The starting design was a 75-residue minibinder that sat with one strand paired against a strand of its target, bacterial Immunity protein 74, and a helix leaning on a target loop.

The target sequence: MKITGTSSYILIEVDNKVVKVQGELLVNGFAAYTDTMKNWEPPHEKEVIDSAMKQKIIQEALDYTKDFQFKIEFV

The starting binder: QFPNLDLREIMKVRDKDGNLAKIYVYYDKKLKLYYIEVVDIDKDDNPLGGEYITESEYEELLKKVDVLEFELIKN

Co-folded model of the target and the binder:
Amino acid sequence: MKITGTSSYILIEVDNKVVKVQGELLVNGFAAYTDTMKNWEPPHEKEVIDSAMKQKIIQEALDYTKDFQFKIEFV
Amino acid sequence: QFPNLDLREIMKVRDKDGNLAKIYVYYDKKLKLYYIEVVDIDKDDNPLGGEYITESEYEELLKKVDVLEFELIKN
């Protein structure tokens, strides 16, 4: 898993697919708006992220970052 | 070196004048301060200097720059 971002979104890479999650960069982490997780980024943009896949991505991101000092809060 | 400093993230930023820089963001748990080291991307990554700033000062910095990319650092 790889996580990068900008002031306004993060990119979460899962198994060679990427989801863009809108949010807000904070001094101690990132607040990610989970209702923006709808489709994978190109070339997989025709694949919808259903609620089961969304929860899987969230849990994997939380597990991946549990020991980081940077905190992702999914809201 | 600074044994209490933990590198949190590396940011590529653009200021209001369009200048690019790479910022290494550390946190000192003992002092509860951020250590910010700025590197000039355009001049072969020459260091421009580092300084301790408060959380409020770091928050203001994030408002003044456009964060084009940040990378999380795994401990």
């Amino acid at each position: 898993m790889k996580i990068t971002g900008t002031s306004s979104y993060i990119l979460i890479e899962v198994d060679n697919k990427v989801v863009k999650v809108q949010g807000e960069l904070l001094v101690n982490g990132f607040a990610a708006y989970t209702d923006t997780m709808k489709n994978w980024e190109p070339p997989h943009e025709k694949e919808v992220i259903d609620s089961a896949m969304k929860q899987k991505i969230i849990q994997e991101a939380l597990d991946y970052t549990k020991d980081f000092q940077f905190k992702i809060e999914f809201v | 070196q600074f044994p209490n400093l933990d590198l949190r993230e590396i940011m590529k930023v653009r200021d209001k004048d369009g200048n690019l820089a790479k910022i290494y963001v550390y946190y000192d748990k003992k002092l509860k301060l951020y250590y910010i080291e700025v590197v000039d991307i355009d001049k072969d990554d020459n260091p421009l200097g580092g300084e301790y700033i408060t959380e409020s000062e770091y928050e203001e910095l994030l408002k003044k720059v456009d964060v084009l990319e940040f990378e999380l650092i795994k401990n």

Every structure here, and every gain, loss or tie, was estimated by computer rather than measured.

The binder's fifth strand made the pairing, through backbone hydrogen bonds from V67 to target S7 and from F70 to target G5, while its L72 lay against hydrophobic target side chains. The binder's helix gathered around target V27, and its D6, R8, E9 and K74 met the target loop carrying F68, Q69 and F70. Both chains had an F70, so I will say whose is whose; edits always refer to the binder.

We begin with V67Q+F70L+L72K. V67 had touched target T6, S7 and L25; binder F70 had covered target T4, G5, T6, I10, L25, F30 and F70; and L72 had met target I3, F68 and F70. Relative to the running best, here the starting design, this variant was predicted to be a far poorer binder. It could not be placed reliably on the target. Stripping so much hydrophobic surface from one strand was a likely cause, though no single edit could be blamed.

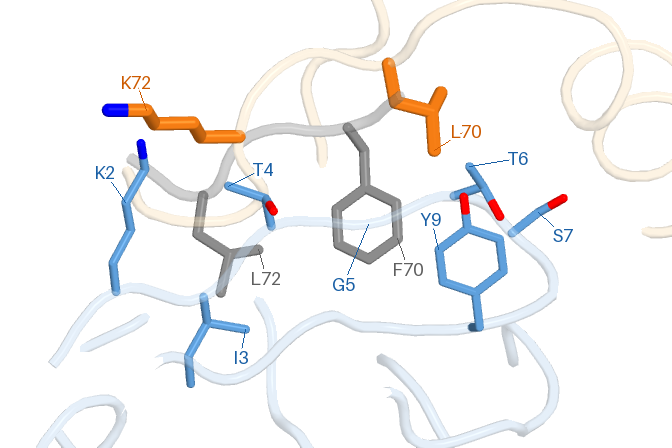
F70L+L72K beside target K2, I3, T4, G5, T6, S7 and Y9, with old side chains gray, new ones orange and target residues blue. Each close-up shows one of several predicted models, with close polar atoms joined by dashes; the description keeps to bonds found in a majority of the models.

Next came L72F alone, at the leucine resting on target I3, F68 and F70. The call was that predicted binding went down. No dependable pose emerged. Phenylalanine is hydrophobic too, so I suspect the trouble was its larger, rigid ring.

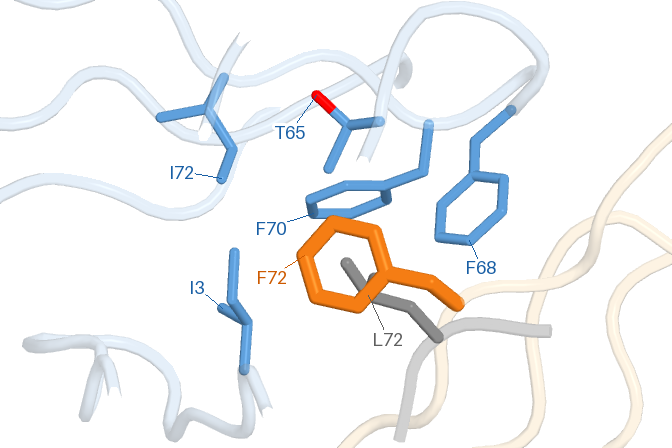
L72F among target I3, T65, F68, F70 and I72.

L72K+K74Y changed that same leucine and a loop lysine that lay on target F68. Against the target, the pair made for a far worse binder in the prediction. The binding arrangement was left uncertain. Burying a charge at position 72 would plausibly be costly, but the tyrosine's part was not separated out.

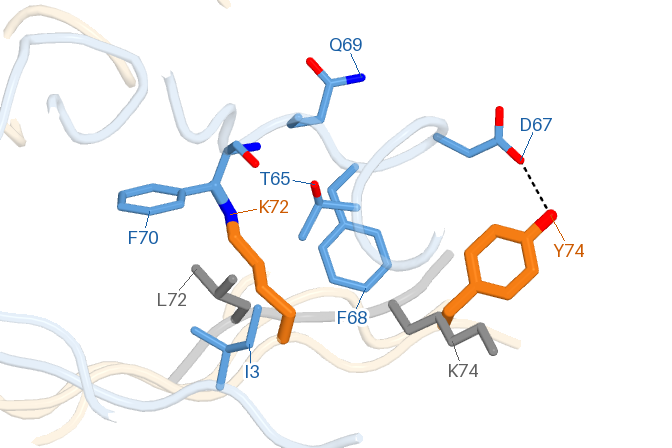
L72K+K74Y near target I3, T65 and D67 through F70.

In D6N+V67F+L72M, the old aspartate had hydrogen-bonded to target Q69, the valine had touched target T6, S7 and L25, and the leucine target I3, F68 and F70. The computed consequence for complex formation was a large loss. With no trustworthy complex to inspect, I can only suggest that reshaping two side chains on the pairing strand spoiled its fit.

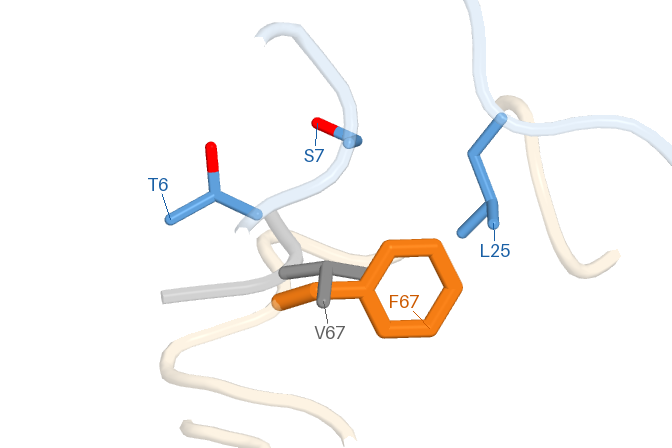
V67F beside target T6, S7 and L25.

R8Y+F70T+N75H replaced an arginine lying against target Q69, the binder's broadly contacting phenylalanine, and a terminal residue with no lasting contact. Relative to the running best, still the start, the result was modelled as a far poorer binder. Its placement was unresolved. Threonine probably could not cover what the ring had covered, although the other edits may have contributed.

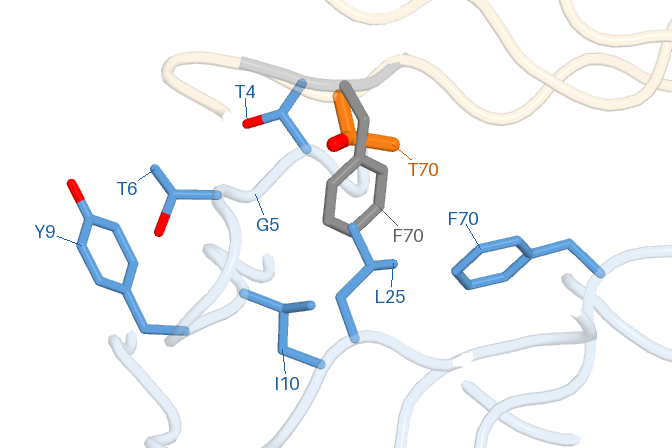
F70T, with the variant laid onto the earlier design's pose, near target T4, G5, T6, Y9, I10, L25 and F70.

R8E changed only that arginine, on the binder's first strand against target Q69. Here the call was that predicted binding went sharply up, and the variant became the running best. The glutamate nestled against target F68 and Q69 and hydrogen-bonded to the backbone of target Q69 and F70. A carboxylate can accept hydrogen bonds from backbone NH groups, as an arginine side chain cannot, which likely suited this loop. Elsewhere, binder K29 and K74 gained hydrogen bonds to the backbone of target D67 and Y64, respectively, and binder Y34 met target Q69. Binder V67 let go of target T6 and S7, backbone bond included.

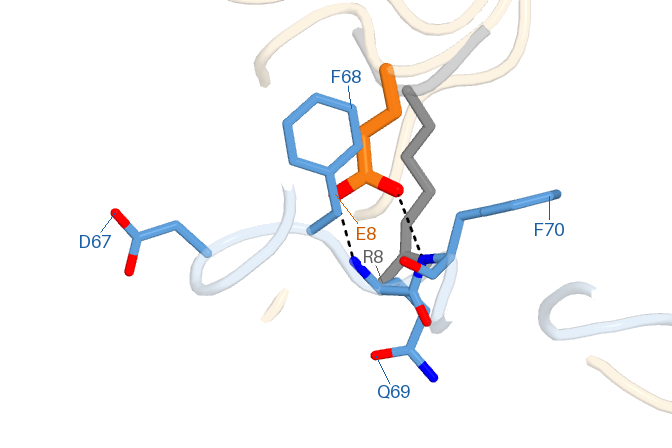
R8E, with the old binder laid onto the new pose, beside target D67, F68, Q69 and F70.

With R8E carried forward, Q1S altered the first residue, which had no regular contact with the target. It made for an essentially unchanged binder in the prediction and was not kept. The serine found no partner either, presumably explaining the tie.

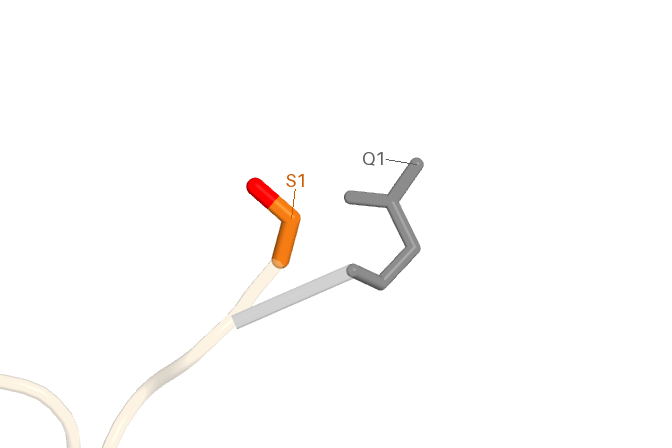
Q1S, with the old binder laid onto the new pose and no target residue near enough to draw.

L72F then returned on this background, where the leucine touched target I3, F68 and F70 and shared a backbone hydrogen bond with that I3. The expected consequence for complex formation was a large loss. Again no convincing pose appeared. Seen alone on two backgrounds, the edit suggested that this site needed the proper shape as well as hydrophobicity.

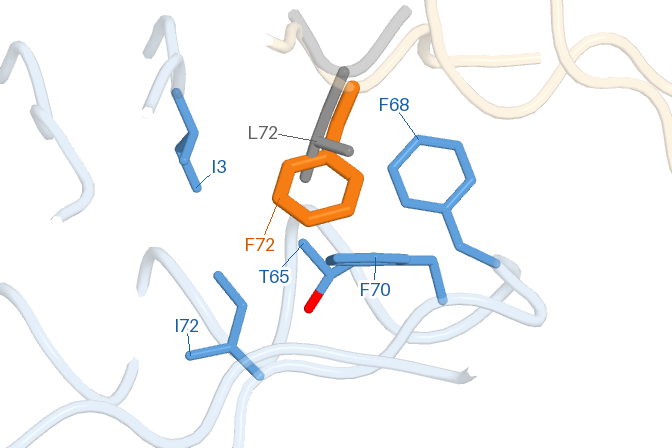
L72F with target I3, T65, F68, F70 and I72 around it.

E8Q+Y26S+F70W changed the glutamate holding the target loop, a second-strand tyrosine without stable contacts, and the phenylalanine spread over target T4 through T6, I10, L25 and F70. Relative to the running best, it was predicted to bind far more poorly. No contacts could be assigned with confidence. Tryptophan may have been too bulky, or the glutamate's charge missed; this variant could not tell us.

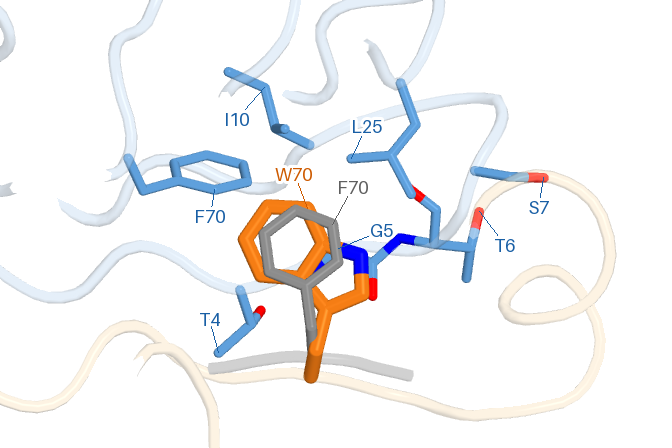
F70W near target T4 through S7, I10, L25 and F70.

Y58I took us to the helix, where the tyrosine leaned on target V27. The computed call was that binding went steeply down. The binder no longer had a well-defined place on the target. Perhaps isoleucine lacked the ring's reach, or its branching near the backbone unsettled the helix.

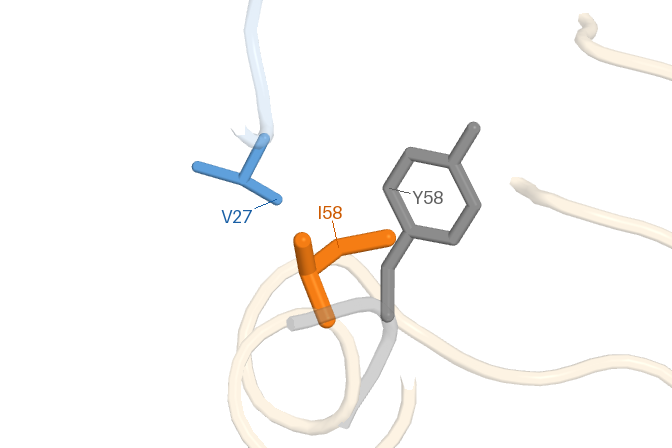
Y58I, with the variant laid onto the earlier design's pose, beside target V27.

On the same helix, E55Q replaced a glutamate that only grazed target V27 and Q69. It made for much the same binder, as modelled, and was set aside. The glutamine held no steady contact, suggesting that this charge mattered little here.

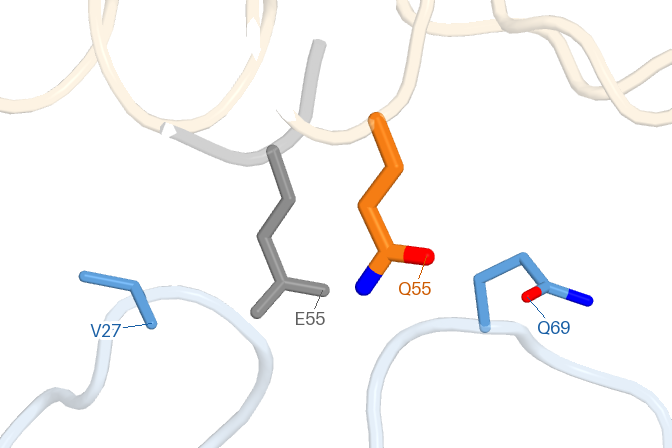
E55Q near target V27 and Q69.

E9L+K22R+E51G edited three strands; E9 had rested on target F70, while K22 and E51 had no persistent target contacts. The predicted consequence for complex formation was a gain, and all three edits joined the running best. L9 still lay on target F70, and the other two remained unengaged. Leucine is a more natural partner for an aromatic ring than glutamate is, but the credit belonged to the group.

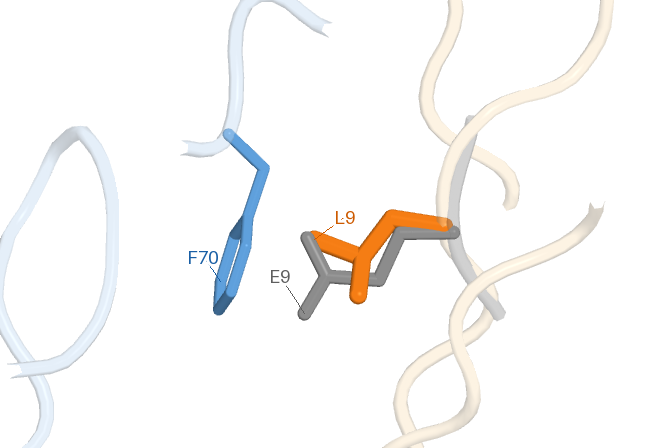
E9L beside target F70.

L5A+N19L changed a loop leucine and a second-strand asparagine, neither in steady contact with the target. Relative to the running best, the pair gave a better predicted binder, and both edits were carried forward. Neither new residue engaged the target, so the contacts did not explain the gain.

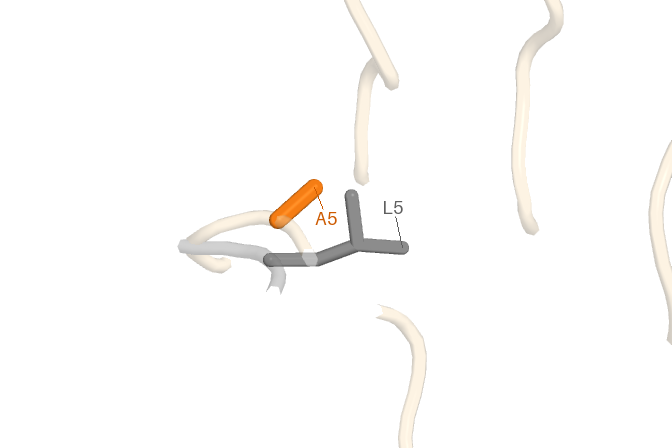
L5A, with no target residue close enough to show.

In E8Q+S56K+I73V, the glutamate had touched target F68 and Q69 and bonded to the backbone of target Q69 and F70; S56 had no regular partner, and I73 just brushed target F68. The call was that predicted binding went down. Q8 bonded to the backbone of target D67 and Q69, losing the packing and the bond to target F70, while K56 and V73 added no contacts. Binder K29 also lost target D67, and binder Y58 lost target V27. The neutral amide probably held the loop less well, though it was not tested alone.

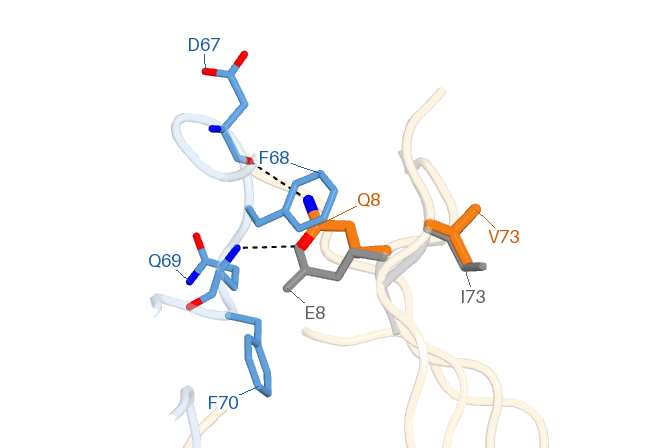
E8Q+I73V beside target D67, F68, Q69 and F70.

L62I+D66E+I73V changed a helix leucine on target V27, a fifth-strand aspartate without lasting contacts, and the isoleucine skimming target F68. It made for a roughly unchanged binder by prediction, so the running best stayed. Each replacement behaved like its predecessor, as might be expected of conservative edits, although a hydrogen bond that binder E55 had by then formed with target N28 disappeared.

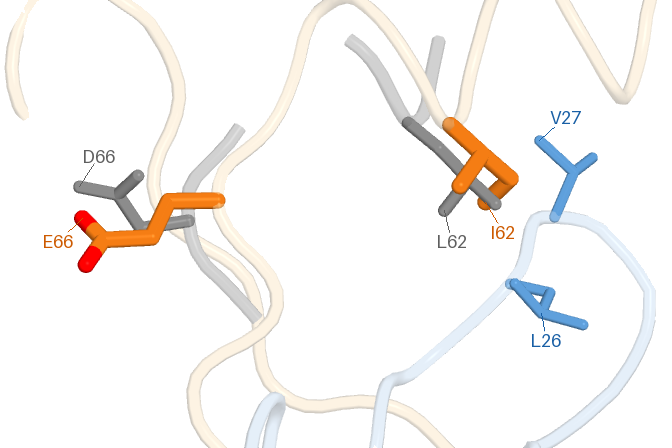
L62I+D66E near target L26 and V27.

Q1S+K64S altered the first residue and a helix lysine, neither with a consistent target partner. For complex formation, it made no appreciable computed difference and was not kept. Both serines also lacked steady contacts, the likely reason.

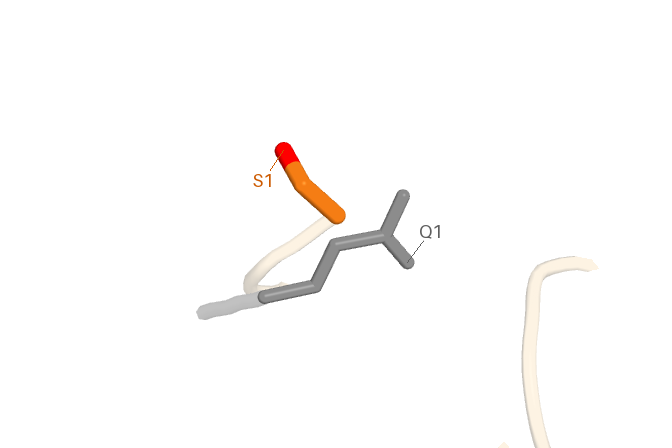
Q1S, with no target residue within drawing range.

The best design overall was therefore L5A+R8E+E9L+N19L+K22R+E51G, predicted to bind far better than the start, through a confidently modelled interface.

Its sequence: QFPNADLELIMKVRDKDGLLARIYVYYDKKLKLYYIEVVDIDKDDNPLGGGYITESEYEELLKKVDVLEFELIKN

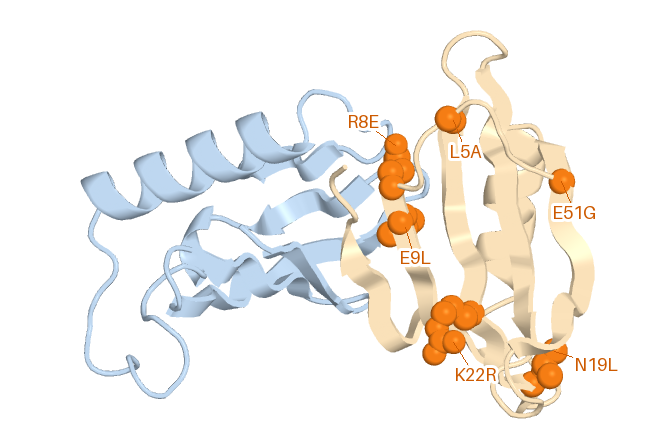
The whole final complex, with the target pale blue, the binder pale orange and side chains that differ from the start as orange spheres.

So what did this target want? The predictions favored a binder strand paired with target I3 and G5, carrying phenylalanine at binder position 70 and leucine at 72. They favored glutamate at binder position 8 to hold the backbone of target Q69 and F70, supported by binder K29, Y34 and K74. They also favored tyrosine at binder position 58 against target V27, with leucine or isoleucine at 62. Leucine at binder position 9 appeared to suit target F70, though it arrived with other edits.

The clearest things to avoid were phenylalanine at binder position 72 and isoleucine at 58, each of which lowered predicted binding on its own. Replacing binder F70 or V67, or putting lysine or methionine at 72 or glutamine at 8, also looked unfavorable, but those edits were only ever seen in combination.